The target is the bacterial small ribosomal subunit protein uS9.

Target sequence: MAVKKTETAAPVSFIWGTGRRKNAIARVRICEGDGKFLINNREVNDYLPRYYWASLALQPLKVAGVEGKIDVFVNAHGGGLTGQAGAVRLGVARAILKMYPAARPSLKKAGLLTRDSRMVERKKVGLKGARANKQFSKR

Starting minibinder sequence: ESLPIRIAKRFIRIAERMRNSIDFDDEPFDRLVKFVFRFVKRYLGIEYNPDEYYLDDPDELLEFLREVLERLQQ

Computed backbone of the complex, before any changes:
């Protein structure tokens, strides 16, 4: 007598990478899949109608050799579409690196991990360097 | 268990749900980050200027919240 198992596939465990360019931010999440690429719930070629913009967003998949192997979902806002396309590219590259660490040499050689980060002057939030003494005092 | 530990654990549960959601929405996430900054100021006395510091996505928020929880449990 067979025991019936209900395997409800949890939608996925996403891996996240975020990219910024000028005033644009792209929050990228990826999972194993069959090559879906949505930006703001629209297909990448629909959201980025100029071929050049879409090719920028897709480049990390080609460089890492993972086309057709992962699904990509992006929440993008701010700036214009040129800036968003660059932000998407960086976010996708960062997420791919987390999922496929072996892709680092290819992504780095293509310049996809450290593009013009001079616009990012903010520090990662953390507790190690924080000193709170002045925050307790009011003048 | 103290109130700030309970609150931090609640933030972690919310962030974990957002991390794995197909329907992720930037606005609720950005609002959660603001609540977390106010919480950390209230209970750890640390203030983060949003122009100088970032938490860009749920993975980063969860990493930070786990540090906060560890600190509170000392």
């Amino acid at each position: 007598m067979a025991v019936k198992k209900t395997e409800t596939a949890a939608p996925v465990s996403f891996i996240w990478g975020t990219g910024r360019r000028k005033n644009a931010i792209a929050r990228v999440r990826i999972c194993e899949g069959d090559g879906k690429f949505l930006i703001n719930n629209r297909e990448v070629n629909d959201y980025l109608p100029r071929y050049y913009w879409a090719s920028l967003a897709l480049q990390p998949l080609k460089v890492a050799g993972v086309e057709g192997k992962i699904d990509v979902f992006v929440n993008a806002h701010g700036g214009g579409l040129t800036g968003q396309a660059g932000a998407v590219r960086l976010g996708v590259a960062r997420a791919i690196l987390k999922m496929y660490p072996a892709a680092r040499p290819s992504l780095k050689k293509a310049g996809l991990l450290t593009r013009d980060s001079r616009m990012v002057e903010r520090k990662k939030v953390g507790l190690k360097g924080a000193r709170a003494n002045k925050q307790f005092s009011k003048r | 268990e103290s109130l700030p530990i309970r609150i931090a654990k609640r933030f972690i549960r919310i962030a974990e749900r957002m991390r794995n959601s197909i329907d992720f929405d930037d606005e609720p996430f950005d609002r959660l980050v603001k609540f977390v900054f106010r919480f950390v100021k209230r209970y750890l006395g640390i203030e983060y200027n949003p122009d100088e510091y970032y938490l860009d996505d749920p993975d980063e928020l969860l990493e930070f919240l786990r540090e906060v929880l560890e600190r509170l449990q000392q």

All structures and binding effects described here are computed, and only experiments could confirm them.

Trial 1 changes the binder's Asp57 to Tyr and Val68 to Lys, and predicted affinity falls sharply. In the starting design, loop residue Asp57 lies against the target's Trp16 and hydrogen-bonds to its Thr18, while Val68, in helix 3, rests on the target's Leu127. The variant cannot be placed reliably on the target. A bulky ring may not fit the small polar site, and lysine puts a charge beside a hydrophobic partner, so either could be responsible. The starting design remains the working design.

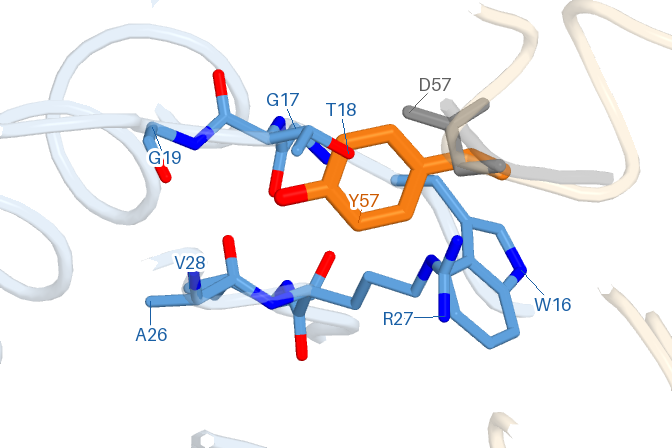
Asp57 to Tyr near the target's Trp16 and Thr18, with the variant laid onto the earlier pose, the old side chain in gray, the new one in orange and target residues in blue. Only one of the repeated predictions is pictured each time, with dashes for its possible hydrogen bonds; the description keeps to bonds found in a majority of the models.

Trial 2 changes Asp26 to Phe and Leu44 to Phe, both in binder helix 2. The model finds this variant far less likely to bind. Asp26 forms a salt bridge with the target's Arg27 and sits against its His77, whereas Leu44 only grazes the target's Leu127. No dependable binding mode emerges. Losing the charge pair is a plausible cause, although the larger side chain at 44 may contribute.

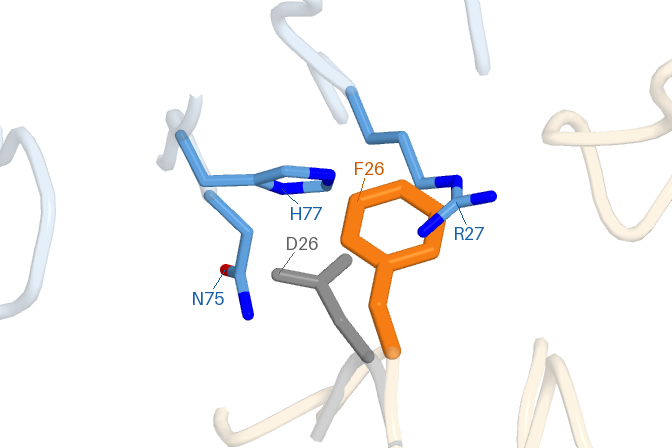
Asp26 to Phe, overlaid on the earlier pose beside the target's Arg27, Asn75 and His77.

In trial 3, Arg19 to Met with Asp56 to Gln is predicted to be severely damaging. The binder's Arg19, in helix 1, hydrogen-bonds with the target's Phe14 and Trp16. Its loop residue Asp56 touches the target's Thr18, pairs with Arg20 and makes a backbone hydrogen bond to Arg27. Both replacements are neutral, and glutamine cannot form a salt bridge, which may be why the model no longer settles on a complex.

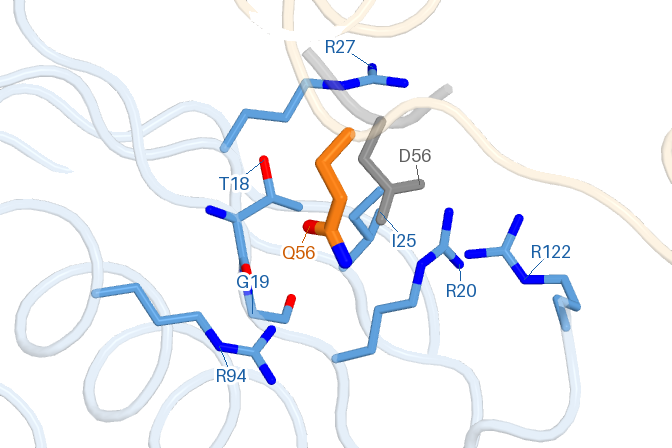
Asp56 to Gln, superimposed on the earlier pose among the target's Thr18, Arg20 and Arg27.

Trial 4 changes Ile22 to Glu and Glu52 to Asp, both in binder loops, and the result is expected to be a weaker binder. Position 22 keeps its backbone hydrogen bond to the target's Arg29 but loses contact with its Phe14. Asp52 preserves the main-chain bond that Glu52 makes with the target's Lys123. The likelier problem is a carboxylate facing a hydrophobic surface that suits isoleucine.

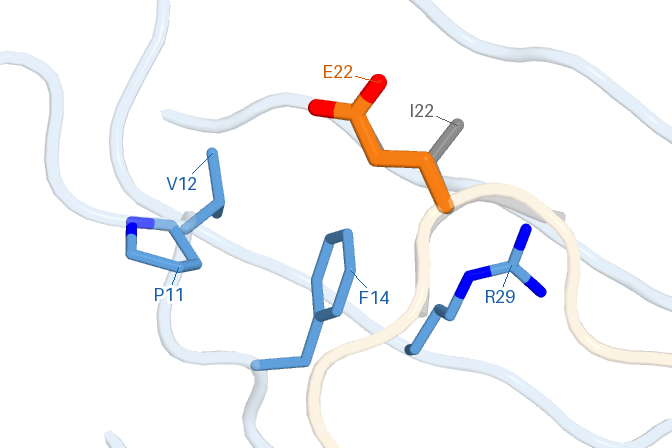
Ile22 to Glu, with the target's Val12, Phe14 and Arg29.

With Asn20 to Tyr and Phe24 to Thr in trial 5, predicted affinity drops steeply. The binder's Asn20, in helix 1, only brushes target residues Val12 to Phe14. Phe24, in the following loop, lies against the target's Trp16 and Arg27 and makes a backbone hydrogen bond to its Asn75. The variant's placement is uncertain. Threonine probably cannot cover the surface that the ring does, though Tyr20 could also interfere.

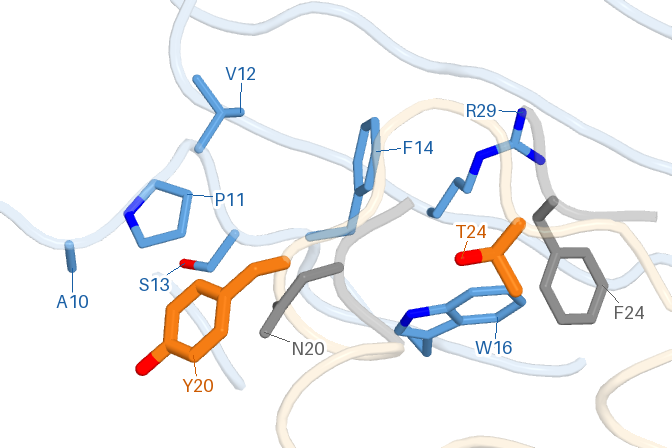
Phe24 to Thr and Asn20 to Tyr, near the target's Val12, Phe14 and Trp16.

Trial 6 changes Ile22 to Val and Tyr48 to Ile, a pair predicted to be tolerated, with about the same affinity. Val22 retains the backbone bond to the target's Arg29 but no longer reaches its Phe14. In the binder's long loop, Ile48 still meets the target's Val125 but gives up tyrosine's hydrogen bond to the Gly126 backbone. The binder's Glu60 gains contact with the target's Lys124, which may compensate. Since valine and glutamate both lose Phe14, that loss alone seems not to explain trial 4. Nothing is carried forward.

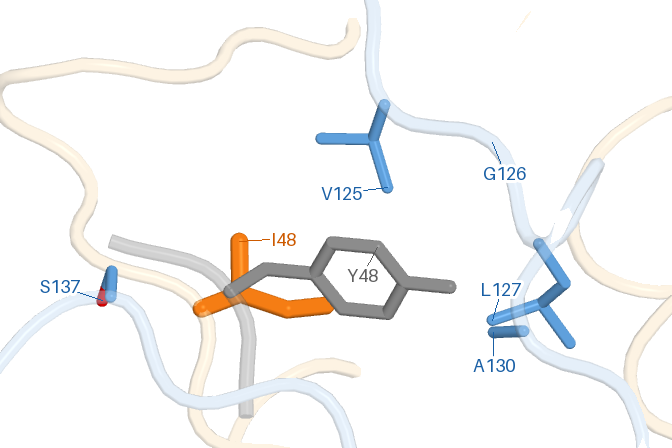
Tyr48 to Ile, beside the target's Val125, Gly126 and Leu127.

Trial 7 combines Asp26 to Leu with Tyr53 to Phe and is expected to give a much weaker binder. The binder's loop residue Tyr53 lies along the target's Lys123 and Val125, with a backbone hydrogen bond to Arg122. The new contacts cannot be read because the predicted complex is unreliable. Phenylalanine removes only a hydroxyl, whereas leucine removes the acid that pairs with the target's Arg27, so suspicion again falls on position 26.

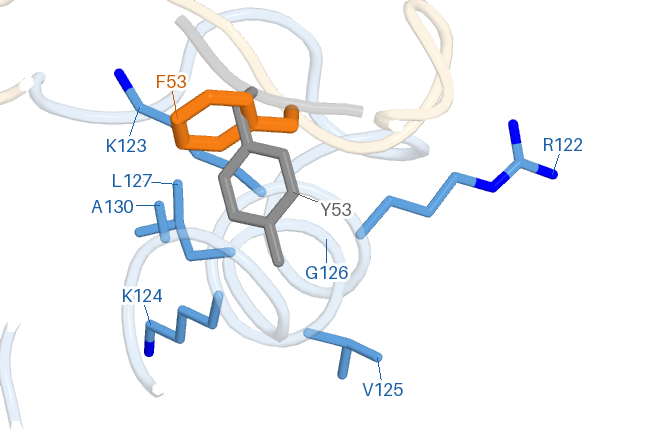
Tyr53 to Phe, next to the target's Arg122, Lys123 and Val125.

Trial 8 changes Asp26 to Ser and Glu63 to Met, and predicted affinity falls. Ser26 hydrogen-bonds to the target's Arg27 in place of the salt bridge and loses contact with its His77. In binder helix 3, Met63 makes no lasting contact where glutamate paired with the target's Lys124. The binder's Asp56 picks up that lysine, Arg19 gains contact with the target's Trp16 and Ser21 bonds to its Arg29, but Asp59 loses its hydrogen bond to Trp16. The decline is milder than with Phe or Leu at 26, suggesting that a small polar group partly substitutes for the acid.

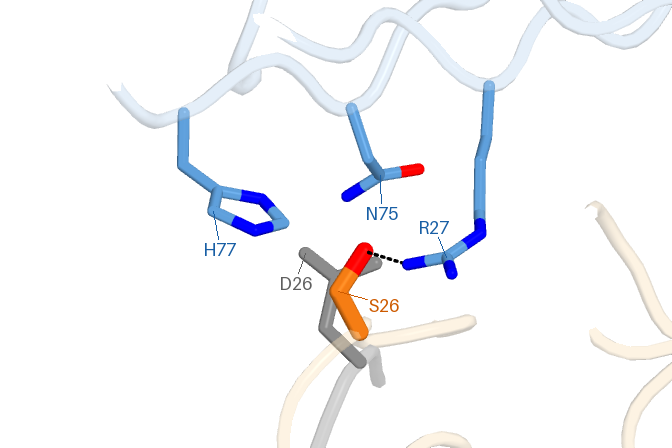
Asp26 to Ser, facing the target's Arg27, Asn75 and His77.

For trial 9, the changes are Gly45 to Leu and Asp57 to Ser. By the model, the variant is much less likely to bind. The binder's loop residue Gly45 hardly reaches the target, while Leu45 adds a main-chain bond with the target's Asn133. Ser57 stays against the target's Trp16 but loses the hydrogen bond to Thr18, and the binder's Asp59 loses its bond to the Trp16 backbone. These losses may outweigh the gain, although replacing a flexible glycine could also strain the loop.

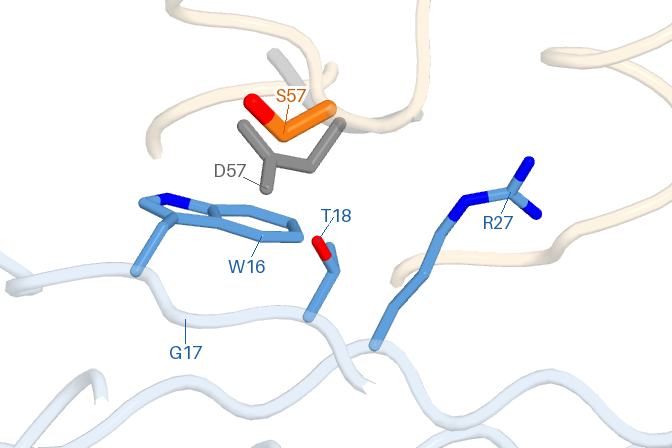
Asp57 to Ser, near the target's Trp16, Thr18 and Arg27.

Trial 10 changes Asp51 to Lys and Asp59 to Glu, and predicted affinity rises. Binder loop position 51 only skims the target's Arg122 before and after. In helix 3, Glu59 does what aspartate did, lying against the target's Trp16, hydrogen-bonding to its backbone and pairing with Lys98. Elsewhere, the binder's Ser21 gains a backbone bond to the target's Arg29, while Arg19 loses its bond to the target's Phe14. The contacts do not clearly explain the gain. Both changes enter the working design.

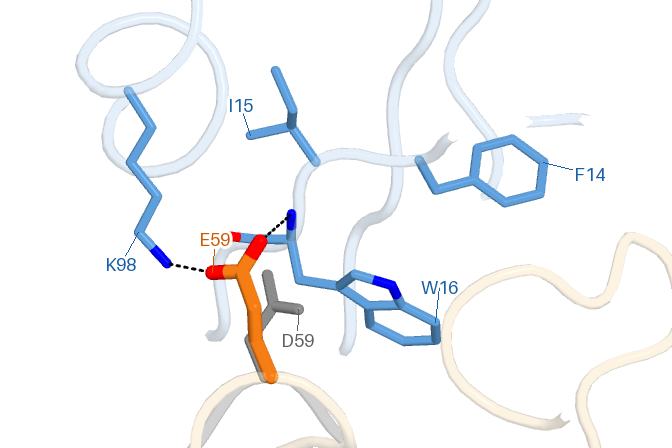
Asp59 to Glu, with the target's Trp16 and Lys98.

In trial 11, Asp30 to Glu with Tyr53 to Thr is predicted to be advantageous. Glu30, in binder helix 2, keeps the salt bridge to the target's Arg27 and now also lies against that residue, as its extra methylene may allow. Thr53 has no persistent contact here, giving up tyrosine's interactions with the target's Arg122, Lys123 and Val125. The ring at 53 thus appears dispensable, though neither change can be credited alone. The working design takes both.

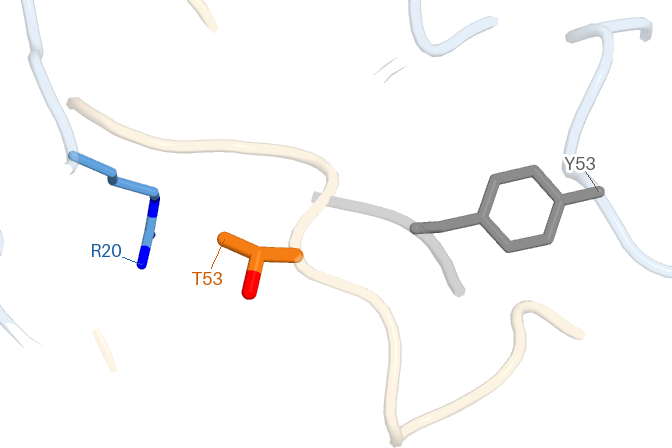
Tyr53 to Thr near the target's Arg20, with the old binder laid onto the new pose.

Trial 12 changes Phe29 to Asp and Asp56 to Gln, and the variant is expected to bind far more weakly. Phe29, in binder helix 2, rests against the target's Arg27, and Asp56 pairs with the target's Arg20. The model finds no convincing arrangement for the complex. Gln56 also features in the large decline of trial 3, which points toward the lost acid. Still, Asp29 removes a ring that may support both the interface and the binder's fold.

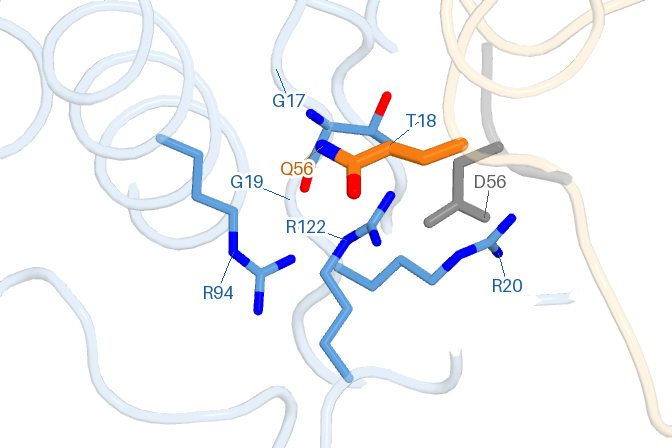
Asp56 to Gln, overlaid on the earlier pose near the target's Thr18, Arg20 and Arg122.

Trial 13 brings Arg19 to Lys and Ile22 to Tyr, which the model makes more likely to bind. Lys19 keeps the backbone bond to the target's Trp16, adds close contact with that residue and restores a hydrogen bond to the Phe14 backbone. The binder's Asn20 now bonds to that backbone too. Where isoleucine met only the target's Phe14, Tyr22 spreads across Val12, Phe14 and Phe73 while holding the backbone bond to Arg29. Fuller coverage of this hydrophobic patch plausibly helps, alongside the added hydrogen bonds. Both changes join the working design.

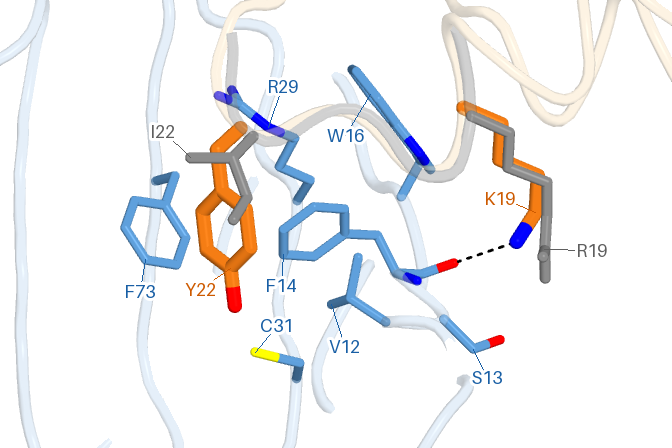
Ile22 to Tyr and Arg19 to Lys, among the target's Val12, Phe14, Trp16 and Phe73.

Trial 14 changes Phe37 to Tyr and Glu52 to Asp, leaving predicted affinity essentially unchanged. In binder helix 2, either ring at 37 contacts the target's Val125. Either acid at 52 makes the main-chain bond with the target's Lys123, an interaction that needs no particular side chain. The binder's Asp26 gains a hydrogen bond to the target's Asn75, and Tyr54 gains contact with its Lys123 and Lys124, without clear benefit. This tolerance of Asp52 further implicates Glu22 in trial 4. The working design stays as it is.

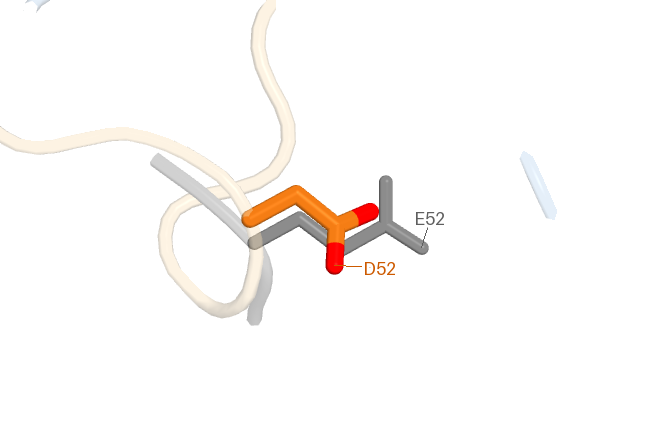
Glu52 to Asp, with no target residue close enough to be drawn.

In trial 15, Asp57 to Glu and Glu67 to Ile are together predicted to be highly damaging. The binder's Asp57 bonds to the target's Thr18, and Glu67, in helix 3, both touches the target's Leu127 and hydrogen-bonds to its backbone. The variant has no trustworthy docked structure. Isoleucine's side chain cannot make that hydrogen bond, and glutamate may be too long for position 57. Tyr, Ser and Glu there all accompany large declines, suggesting that both length and charge matter, although each comes with a second change.

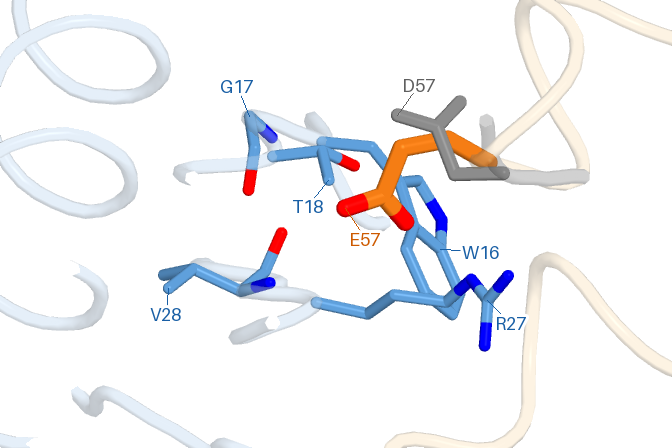
Asp57 to Glu, superimposed on the earlier pose by the target's Trp16 and Thr18.

Trial 16 changes Tyr22 to Pro and Asn49 to Asp, and a weaker binder is expected. Pro22 keeps the backbone bond to the target's Arg29 but leaves the patch formed by Val12, Phe14 and Phe73. The binder's Lys19 also loses its close contact with the target's Trp16, and Ser21 its bond to Arg29. Loop position 49 has no lasting target contact in either form, so the missing aromatic ring, perhaps with a stiffened loop, is the likelier cause.

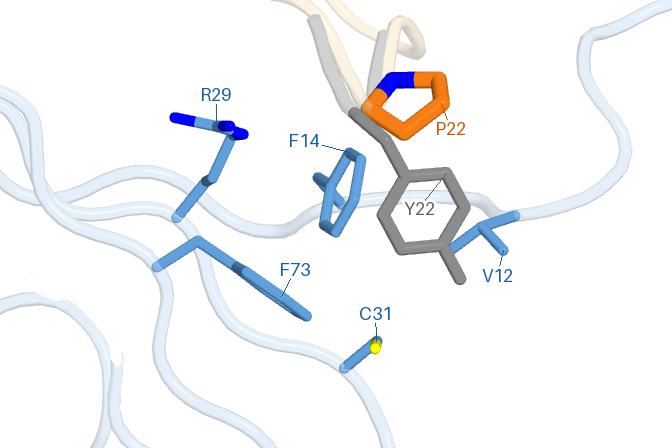
Tyr22 to Pro, beside the target's Val12, Phe14 and Phe73.

With Lys19 to Val and Tyr48 to Ser in trial 17, predicted affinity falls. Val19 retains only the backbone bond to the target's Trp16. Ser48 scarcely reaches the target's Val125 and loses the bond to Gly126, while the binder's Glu67 loses its bond to the target's Leu127. New contacts from the binder's Asp26 to the target's Asn75, and from Tyr43 to its Asn133 and Phe136, do not make up the difference. Given the tolerance of Ile48, position 48 may mainly need hydrophobic bulk, while position 19 seems to benefit from a long, basic side chain.

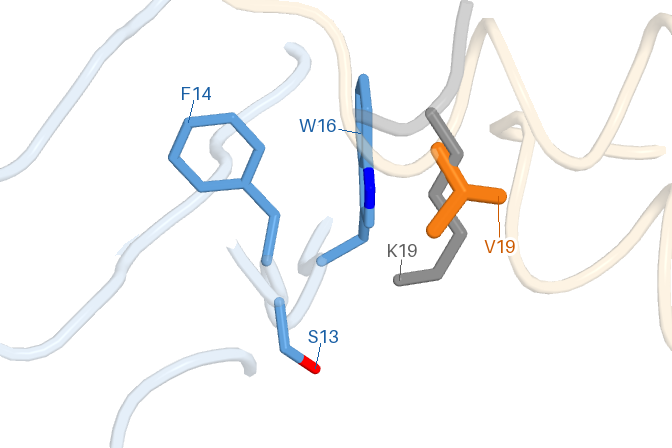
Lys19 to Val, near the target's Ser13, Phe14 and Trp16.

Trial 18 changes Phe24 to Val and Glu67 to Tyr, and the model rates binding as far less likely. In the working design, Phe24 contacts the target's Trp16, Arg27 and Asn75, and Glu67 bonds to the backbone of its Leu127. The variant's position on the target is unresolved. Both sites have been replaced in earlier large declines, consistent with a need for a ring at 24 and an acid at 67, but this trial cannot separate them.

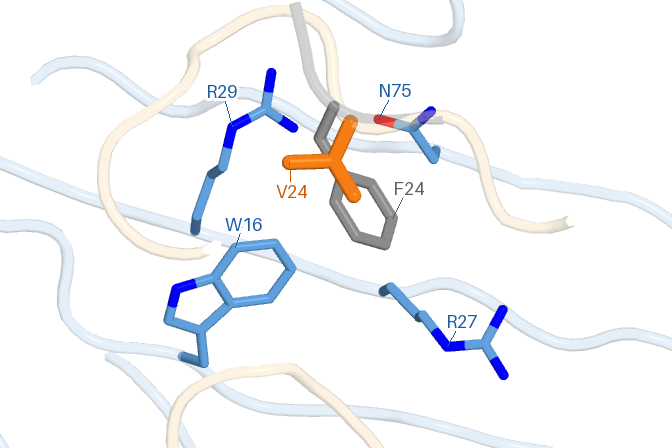
Phe24 to Val, laid onto the earlier pose among the target's Trp16, Arg27 and Asn75.

The best design overall is the working design from trial 13. It carries Arg19 to Lys, Ile22 to Tyr, Asp30 to Glu, Asp51 to Lys, Tyr53 to Thr and Asp59 to Glu. It is expected to be a much stronger binder than the start, and its interface is modelled with confidence. In this complex, the binder's Thr53 does touch the target's Val125.

Final minibinder sequence: ESLPIRIAKRFIRIAERMKNSYDFDDEPFERLVKFVFRFVKRYLGIEYNPKETYLDDPEELLEFLREVLERLQQ

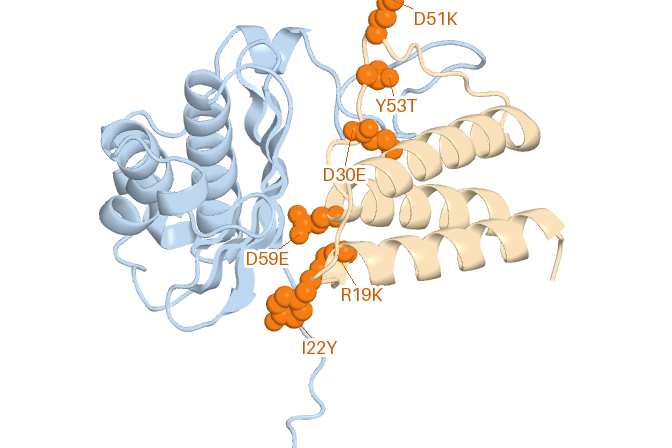
The whole final complex, with the target in pale blue, the binder in pale orange and side chains that differ from the start as orange spheres.

The predictions favor a binder that combines hydrophobic cover with well-placed acids, though the paired changes make each position's role an inference. On the target's strand face, they favor aromatic rings at binder positions 22 and 24, covering the target's Val12, Phe14 and Phe73 on one side and Trp16 and Arg27 on the other, with Lys19 bonding to the backbone nearby. Among the acids, the binder's Asp26 and Glu30 pair with the target's Arg27, Asp56 with Arg20 and Arg122, and Glu59 with Lys98, while Asp57 bonds to Thr18. Along the target's loop from Val125 to Leu127, the preferred design presents bulky or hydrophobic side chains at 37, 48, 55, 64 and 68, with Glu67 reaching the backbone.

The predictions leave room for Asp at binder position 52, Tyr at 37, Ile at 48 and Thr at 53. They argue against neutralizing Asp26 or Asp56, replacing Asp57 even with glutamate, shrinking Phe24, exchanging Glu67 for a bulky uncharged residue, or placing an acid or proline at 22.